Client: Which surface of the target does my antibody Fv cover? The target is a multi-ubiquitin domain-containing protein from Actinomycetes.

Target sequence: MEAELARRPSGIPVTVNGQRVDLPDREVTGLEIKKAAVQQGVAIEVGFQLSVREGQRYRVIGDGDPIRVHPKQEFIAVAPDDNS

Starting Fv: VH: QVQLVESGGGVVRPGRSLRLSCAASGFTFSSYDMNWVRQAPGKGLEWVAWIDYDGYYKYYRDSVKGRFTISRDDSKNTLYLQMNSLRTEDTAVYYCARDHIVKIDKYVSTAGMDVWGLGTTVTVSS VL: DIVMTQSPLSLSVTPGEPASISCRSSQSLLLFGIVNLLDWYLQKPGHSPQLLIYLASNRASGVPDRFSGSGSGTEYTLKISRVEAEDVGVYYCMQSVQQPQTFGQGTKLEIK

In silico complex, binder last:
């Protein structure tokens, strides 16, 4: 008799740099998204600039900025161009 | 010829409602994110609201949130702004404006608003 | 909100002379580490605004090459190499890197 696979808690699935990240809440900050992405194996740092695709545009999300999360949202996190 | 034409402005008392329309022609309206921008008499430009091309995302300036609703009807090539609970500080010329679609590196994005309507005047006074 | 501050708020220019308008933002306007989401508009007297410059330095369609934009991060400049009579109006910078999108307070250009 095979053991049934444990059910996973539901999360809100989004992508960060094309990789799936499950978020625990409908409203989170930009920093929380980056931390969740790092914890779930996305190759970014929490200091990266986060942006979200909305319609035909991208919008930058600050670390303290609240954002409402929807399934299949697409986020991009890239190192900032800071040469100072 | 790419064109945006606003209508529906008027003179109303505080607390009343108006619905602005913006008729689009000369381009594929359903491909563009759209904006409302206003200008109070003698004042500068103030962004009011934005809607994405399929109507899923909508954003508002804080002072109109909960009172104004942006919407679009792609079958009529028309953008709307429903303005409820109007206040005297909402008095302005209202412009609709189309987002400028550009390519940034490998991404399709927007930068600026490249087509503006002529504006419609809303006056809220006692 | 990102605050956009223009300087000067007004200027008078002799035709044929250069003009320069600065715009400073309270936060960086950089996207993807490569482009600045800063745009410039001109509103001529009695007209709706028109896009002049997008992504800090790109001229919009039909804009004469006497207009140029520069800057990065938090500081941006619009230059008119030789002012003409049709350049009269109010110039606005605007950021679209974050919501809400915000304009500068405007710079009125007049002919001396």
């Amino acid at each position: 008799m095979e053991a049934e696979l444990a059910r996973r808690p539901s999360g809100i699935p989004v992508t960060v740099n094309g990789q799936r990240v499950d978020l625990p809440d409908r409203e989170v900050t930009g920093l929380e998204i980056k931390k969740a992405a790092v914890q779930q194996g996305v190759a970014i740092e929490v200091g990266f600039q986060l942006s979200v695709r909305e319609g035909q545009r991208y919008r930058v999300i600050g670390d303290g900025d609240p954002i409402r999360v929807h399934p299949k949202q697409e986020f991009i996190a890239v190192a900032p161009d800071d040469n100072s | 010829q790419v064109q945006l034409v606003e209508s529906g402005g008027g003179v109303v008392r505080p607390g009343r409602s108006l619905r602005l329309s913006c008729a689009a022609s000369g381009f594929t309206f359903s491909s563009y994110d759209m904006n409302w921008v206003r200008q109070a008499p003698g004042k500068g430009l103030e962004w009011v609201a934005w809607i994405d091309y399929d109507g899923y995302y909508k954003y508002y300036r804080d002072s109109v949130k909960g009172r104004f609703t942006i919407s679009r009807d792609d079958s009529k090539n028309t953008l709307y702004l429903q303005m409820n609970s109007l206040r005297t500080e909402d008095t302005a010329v209202y412009y609709c404006a189309r987002d400028h679609i550009v390519k940034i590196d490998k991404y399709v994005s927007t930068a600026g608003m490249d087509v503006w309507g002529l504006g419609t005047t809303v006056t809220v006074s006692s | 909100d990102i605050v956009m501050t223009q300087s000067p708020l007004s200027l008078s220019v002799t035709p044929g002379e250069p003009a320069s308008i600065s715009c400073r933002s309270s936060q960086s306007l950089l996207l993807f580490g490569i482009v600045n989401l800063l745009d410039w508009y001109l509103q001529k007297p009695g007209h709706s605004p028109q896009l002049l410059i997008y992504l800090a330095s790109n001229r919009a369609s039909g804009v004469p090459d006497r207009f140029s934009g520069s800057g990065s991060g938090t500081e941006y400049t619009l230059k008119i190499s030789r002012v003409e009579a049709e350049d009269v109006g109010v110039y606005y910078c605007m950021q679209s890197v974050q919501q809400p999108q915000t304009f500068g307070q405007g710079t009125k250009l007049e002919i001396k």

Consultant: It covers the strands and connecting turn from target Gln49 to Val60, plus nearby residues including His70 and Ile76. All structures and binding outcomes here are computed, not measured. Numbering runs sequentially along each chain.

Client: Heavy-chain Ser109 grazes target Gln56, Arg57 and Tyr58. Would ordering Ser109→Tyr give me a better binder?

Consultant: No, a far worse one is predicted. The mutant has no reliable placement, possibly because the ring cannot fit where serine sits.

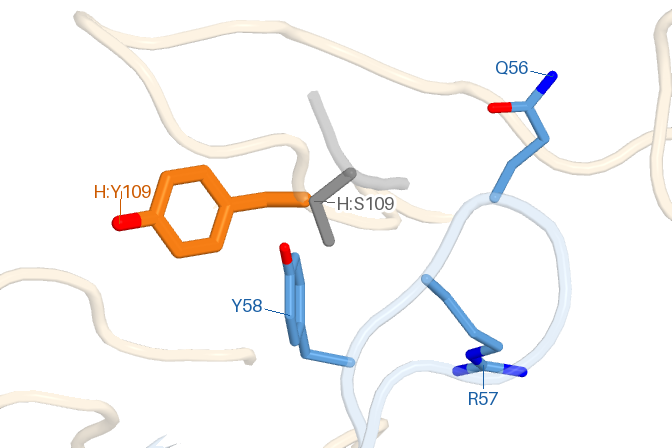
Heavy-chain Ser109→Tyr is overlaid on the earlier pose, with the old side chain gray, the new one orange, and target Gln56, Arg57 and Tyr58 blue. Dashes in these pictures mark polar contacts in a single prediction; the text follows the consensus of the predictions, so the two can differ.

Client: Light-chain Ser96, in CDR-L3, hydrogen-bonds through its backbone to target Arg57. Would Ser96→Tyr disrupt binding?

Consultant: Yes, predicted binding suffers, and no dependable pose emerges. The extra bulk may push that backbone out of position.

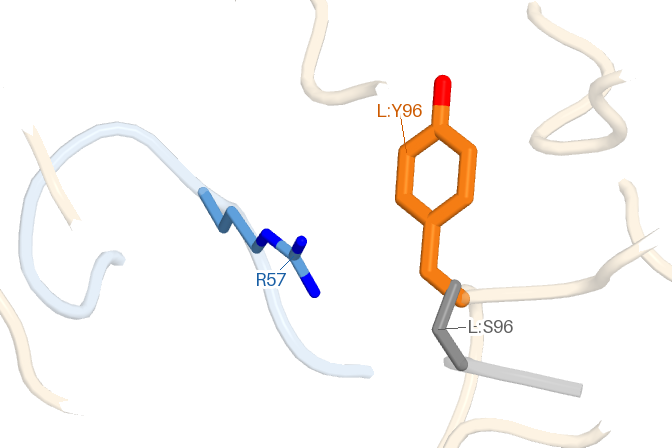
Light-chain Ser96→Tyr is shown beside target Arg57.

Client: Heavy-chain Val108, in CDR-H3, makes a backbone hydrogen bond to target Arg53. Tell me plainly whether Val108→Asn helps or harms.

Consultant: It helps predicted binding, making this the best design so far. The backbone bond stays, heavy-chain Tyr57 gains a hydrogen bond to target His70, and light-chain Gln99 eases off target Arg59. Nothing at position 108 itself explains the gain.

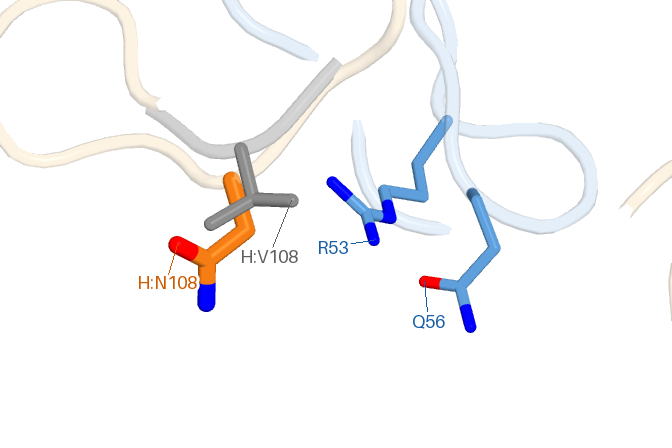
Heavy-chain Val108→Asn is shown with target Arg53 and Gln56.

Client: Light-chain Leu31 now brushes target Gln49, Ser51, Tyr58 and Val60. What's the likely effect of Leu31→Ile?

Consultant: Likely no real change, so leucine stays. Isoleucine rests against target Tyr58 and Val60, and heavy-chain Ser109 gains a hydrogen bond to the target Tyr58 backbone. The two hydrophobic side chains seem interchangeable.

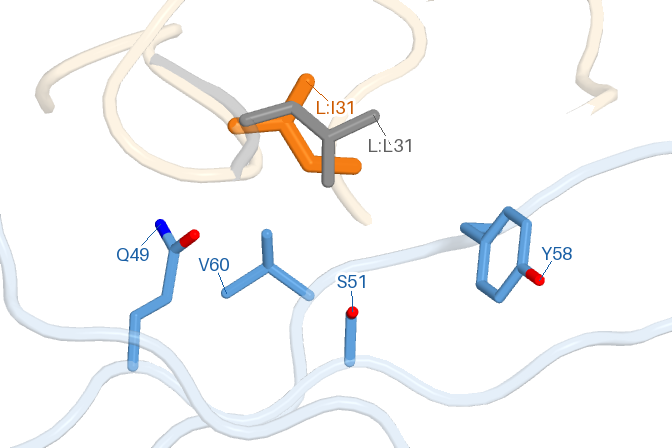
Light-chain Leu31→Ile is shown with target Gln49, Ser51, Tyr58 and Val60.

Client: Heavy-chain Tyr57, in CDR-H2, lies against target Glu54 and hydrogen-bonds to His70. Is Tyr57→Asn neutral?

Consultant: No, it is predicted to be detrimental. Asparagine keeps target Glu54 but loses His70, probably for lack of reach. New contacts elsewhere, including a salt bridge from heavy-chain Asp99 to target Arg57, do not compensate.

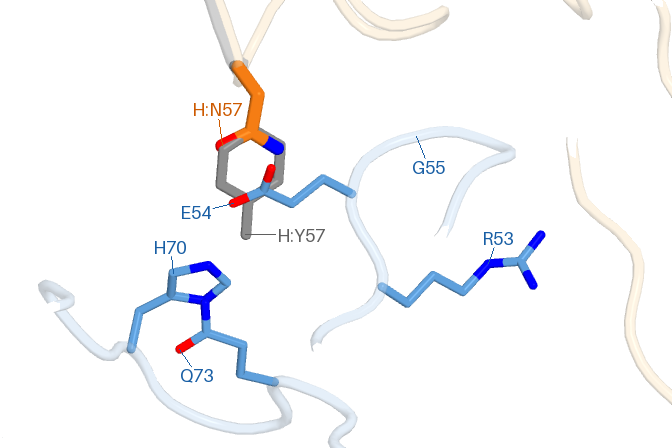
Heavy-chain Tyr57→Asn is shown near target Glu54 and His70.

Client: Back to light-chain Leu31, in CDR-L1, skimming the strands around target Tyr58 and Val60. Should Leu31→Gln count as a gain-of-binding mutant?

Consultant: No, it loses heavily in predicted binding and finds no convincing pose. Since isoleucine is tolerated, a polar amide probably suits this hydrophobic patch poorly.

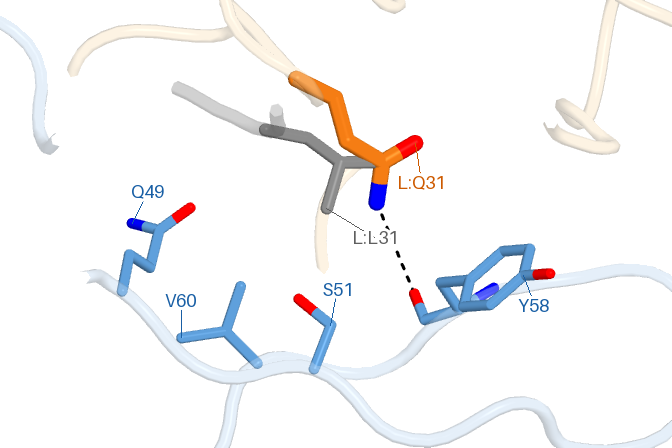
Light-chain Leu31→Gln is shown with target Gln49, Ser51, Tyr58 and Val60.

Client: Heavy-chain Trp50 presses against target Glu54 and Arg57. Would ordering Trp50→Tyr improve on what I have?

Consultant: No, expect a much worse binder. Its placement is uncertain, but the smaller ring may fail to cover those long target side chains.

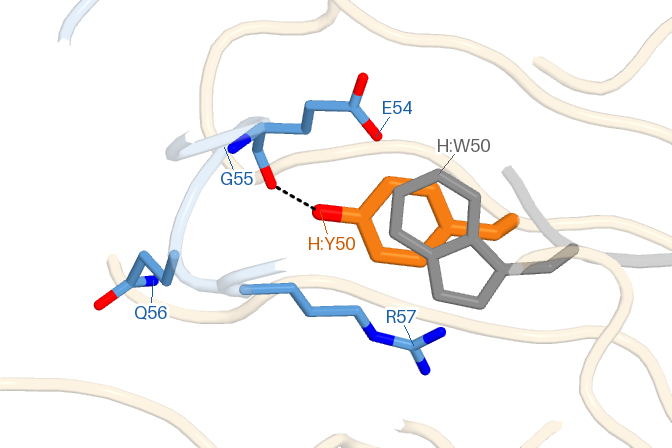
Heavy-chain Trp50→Tyr is shown beside target Glu54 through Arg57.

Client: Would heavy-chain Tyr57→Ser, replacing the ring that meets target Glu54 and His70, disrupt binding?

Consultant: Yes, modelled binding is severely disrupted, with no trustworthy pose. Like asparagine, serine is presumably too short to span both residues.

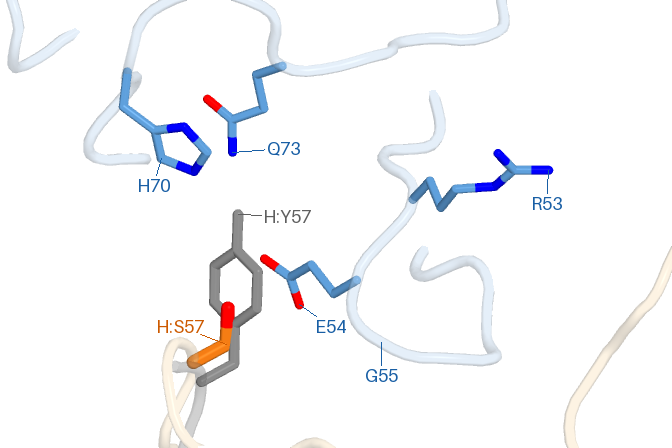
Heavy-chain Tyr57→Ser is shown near target Glu54 and His70.

Client: Light-chain Gln99, in CDR-L3, only grazes target Arg57 and Arg59. Does Gln99→Glu help or harm?

Consultant: It helps, by prediction, and joins heavy-chain Asn108 in the best design so far. Glutamate forms a salt bridge with target Arg57, and heavy-chain Ser109 hydrogen-bonds to the target Tyr58 backbone. A negative charge plausibly suits the neighboring arginines.

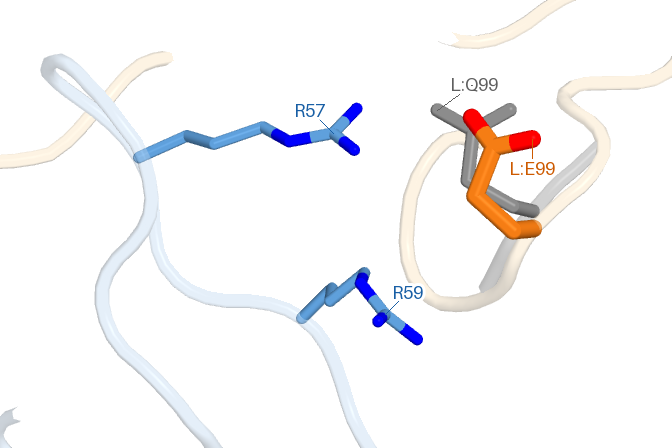
Light-chain Gln99→Glu is shown with target Arg57 and Arg59.

Client: Heavy-chain Asn108 holds target Arg53 through its backbone. What's the likely effect of the reversal, Asn108→Val?

Consultant: Likely no real change, and asparagine is kept. The bond persists, and heavy-chain Ile101 gains contact with target Gln56. Asparagine's earlier advantage apparently depends on the surrounding sequence.

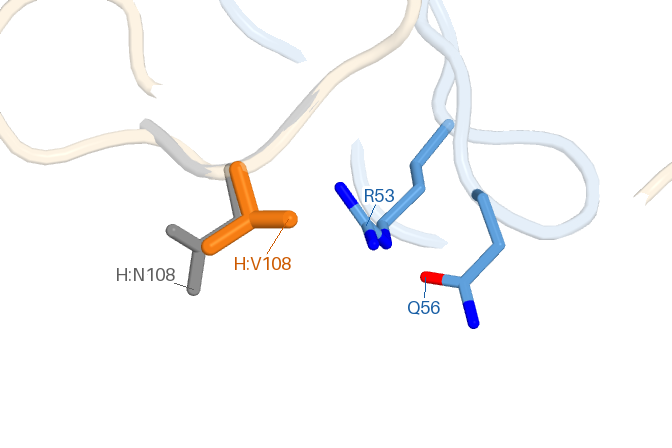
Heavy-chain Asn108→Val is shown with target Arg53 and Gln56.

Client: Heavy-chain Tyr57 now leans on target Glu54 and His70. Is Tyr57→Asn neutral in this background?

Consultant: No, predicted binding drops again. Contact with target His70 goes, as do the hydrogen bonds from heavy-chain Asn108 and Ser109. The ring may help steady the wider interface.

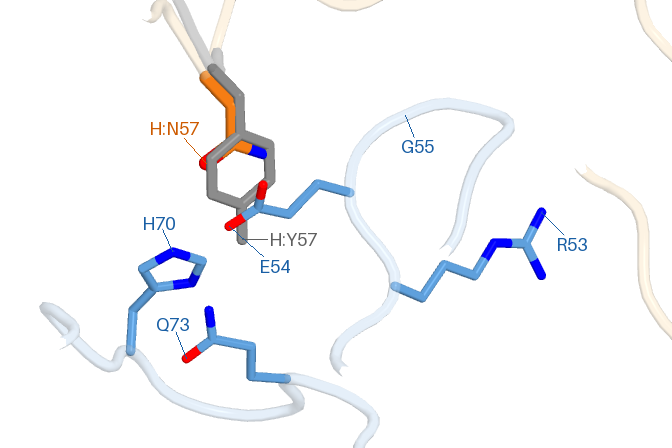
Heavy-chain Tyr57→Asn is shown near target Arg53, Glu54 and His70.

Client: Light-chain Glu99 has its salt bridge to target Arg57. Should Glu99→Tyr be considered a gain?

Consultant: No, a large loss of binding is predicted, without a credible pose. Lost charge may contribute, but uncharged glutamine does allow a pose, so bulk is also suspect.

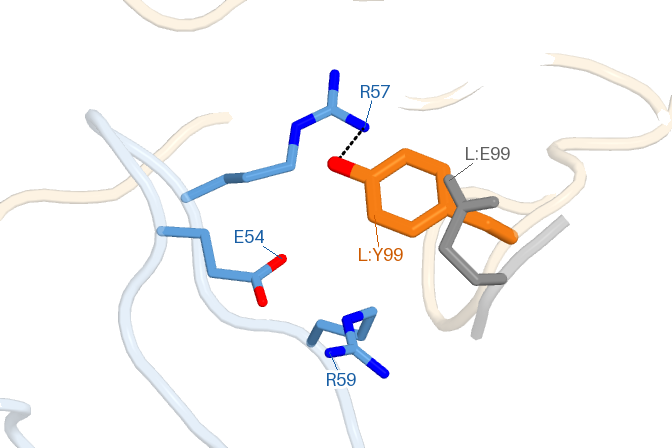
Light-chain Glu99→Tyr is shown with target Glu54, Arg57 and Arg59.

Client: Heavy-chain Asp52 sits against target Gly55, while light-chain Asn36 has no consistent target contact. Would ordering heavy-chain Asp52→Ser/light-chain Asn36→Tyr give me a better binder?

Consultant: Yes, a better one is predicted, and both changes enter the best design so far. Ser52 just brushes target Gly55, and Tyr36 just reaches target Asp82. Removing a negative charge near target Glu54 might help, but these faint contacts explain little, and neither change can be credited alone.

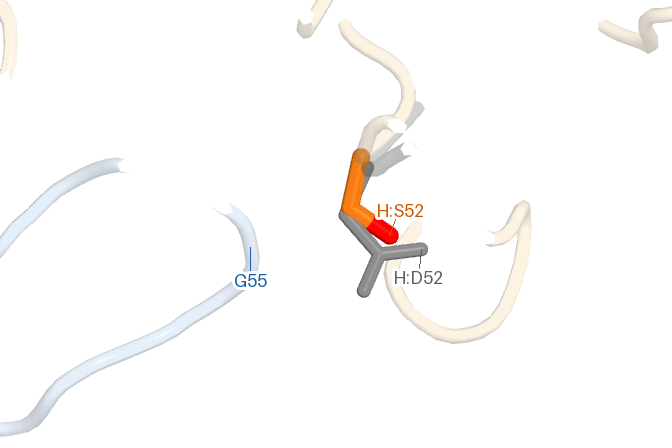
Heavy-chain Asp52→Ser is shown beside target Gly55.

Client: Heavy-chain Ser109, in CDR-H3, hydrogen-bonds to the target Tyr58 backbone. Would Ser109→Leu disrupt binding?

Consultant: Yes, badly, in the prediction. Leucine lies against target Tyr58 but loses the hydrogen bond, and among other shifts, heavy-chain Asn108 lets go of target Arg53. Together with the tyrosine mutant, this suggests a tight spot suited to a small polar residue.

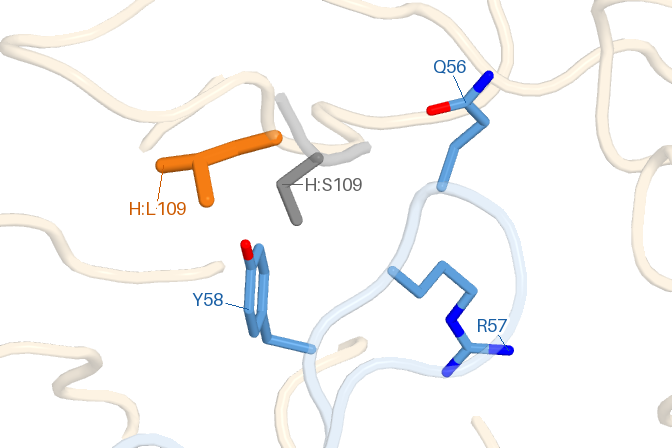
Heavy-chain Ser109→Leu is shown with target Gln56, Arg57 and Tyr58.

Client: Heavy-chain Tyr53 covers target Gly55 and Gln56. Plainly, does Tyr53→Ala help or harm?

Consultant: Neither, really, as modelled, so tyrosine stays. Alanine hardly reaches either residue, which suggests this ring's contact with the turn adds little.

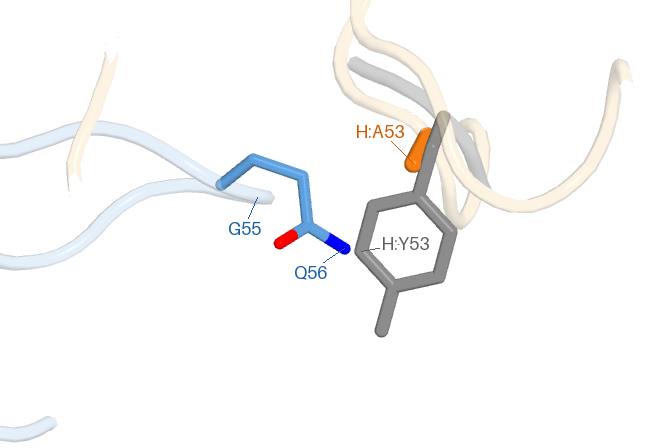
Heavy-chain Tyr53→Ala is shown with target Gly55 and Gln56.

Client: Heavy-chain Tyr57 still rests on target Glu54 and His70. What's the likely effect of Tyr57→Trp?

Consultant: Likely no real difference, and tyrosine is retained. Tryptophan keeps both contacts and adds target Gln73, so either large aromatic seems sufficient.

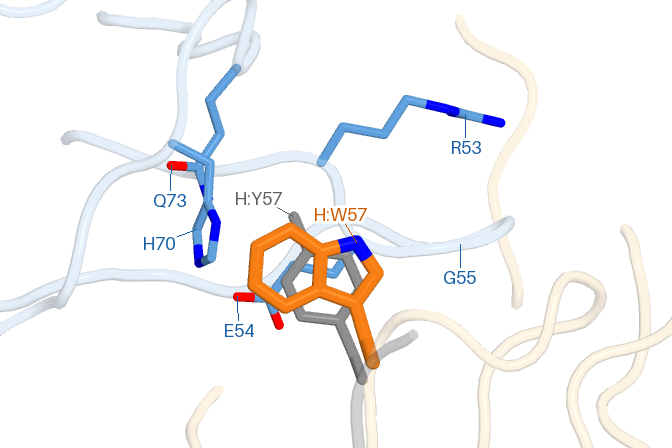
Heavy-chain Tyr57→Trp is shown near target Glu54, His70 and Gln73.

Client: In the best design so far, light-chain Glu99 only skims target Arg59. Is Glu99→Asp neutral?

Consultant: Yes, it is predicted neutral, and glutamate stays. Aspartate also skims target Arg59, while heavy-chain Tyr59 settles against that arginine. Charge may matter more than length here.

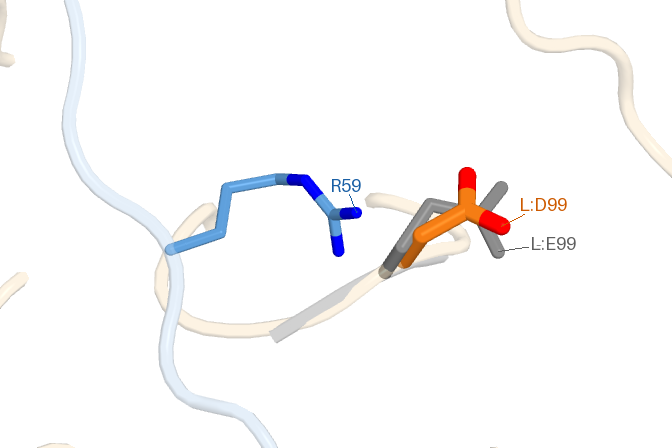
Light-chain Glu99→Asp is shown beside target Arg59.

Client: Which design comes out best overall?

Consultant: The one carrying heavy-chain Asp52→Ser/Val108→Asn and light-chain Asn36→Tyr/Gln99→Glu. Its predicted binding is far better than the starting design's, and its interface is modelled with confidence.

Its sequence: VH: QVQLVESGGGVVRPGRSLRLSCAASGFTFSSYDMNWVRQAPGKGLEWVAWISYDGYYKYYRDSVKGRFTISRDDSKNTLYLQMNSLRTEDTAVYYCARDHIVKIDKYNSTAGMDVWGLGTTVTVSS VL: DIVMTQSPLSLSVTPGEPASISCRSSQSLLLFGIVYLLDWYLQKPGHSPQLLIYLASNRASGVPDRFSGSGSGTEYTLKISRVEAEDVGVYYCMQSVQEPQTFGQGTKLEIK

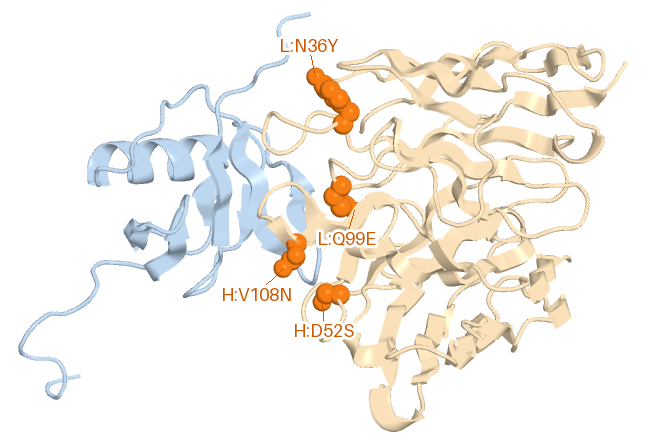
The whole final complex shows the target in pale blue, the binder in pale orange and the changed side chains as orange spheres.

Client: So what does this target want from a binder?

Consultant: The predictions favor large aromatics around target Glu54: tryptophan at heavy-chain 50, and tyrosine or tryptophan at heavy-chain 57 to reach target His70. Near target Tyr58, they favor serine at heavy-chain 109 and leucine or isoleucine at light-chain 31. An acidic residue suits light-chain 99, although its salt bridge does not persist in the final model. Heavy-chain Ser52 and light-chain Tyr36 are supported only as a pair, while heavy-chain 53 and 108 look more forgiving.

The modelled interface also includes heavy-chain Asp33 on the target's turn, heavy-chain Tyr59 at target Glu54 and Arg59, light-chain Phe32 on target Tyr58 and Ile76, and light-chain Val97 pairing backbones with target Val60, though no mutant probes these.

The predictions argue against bulk at heavy-chain 109, tyrosine at light-chain 96 or 99, polar glutamine at light-chain 31, a smaller ring at heavy-chain 50 and short side chains at heavy-chain 57.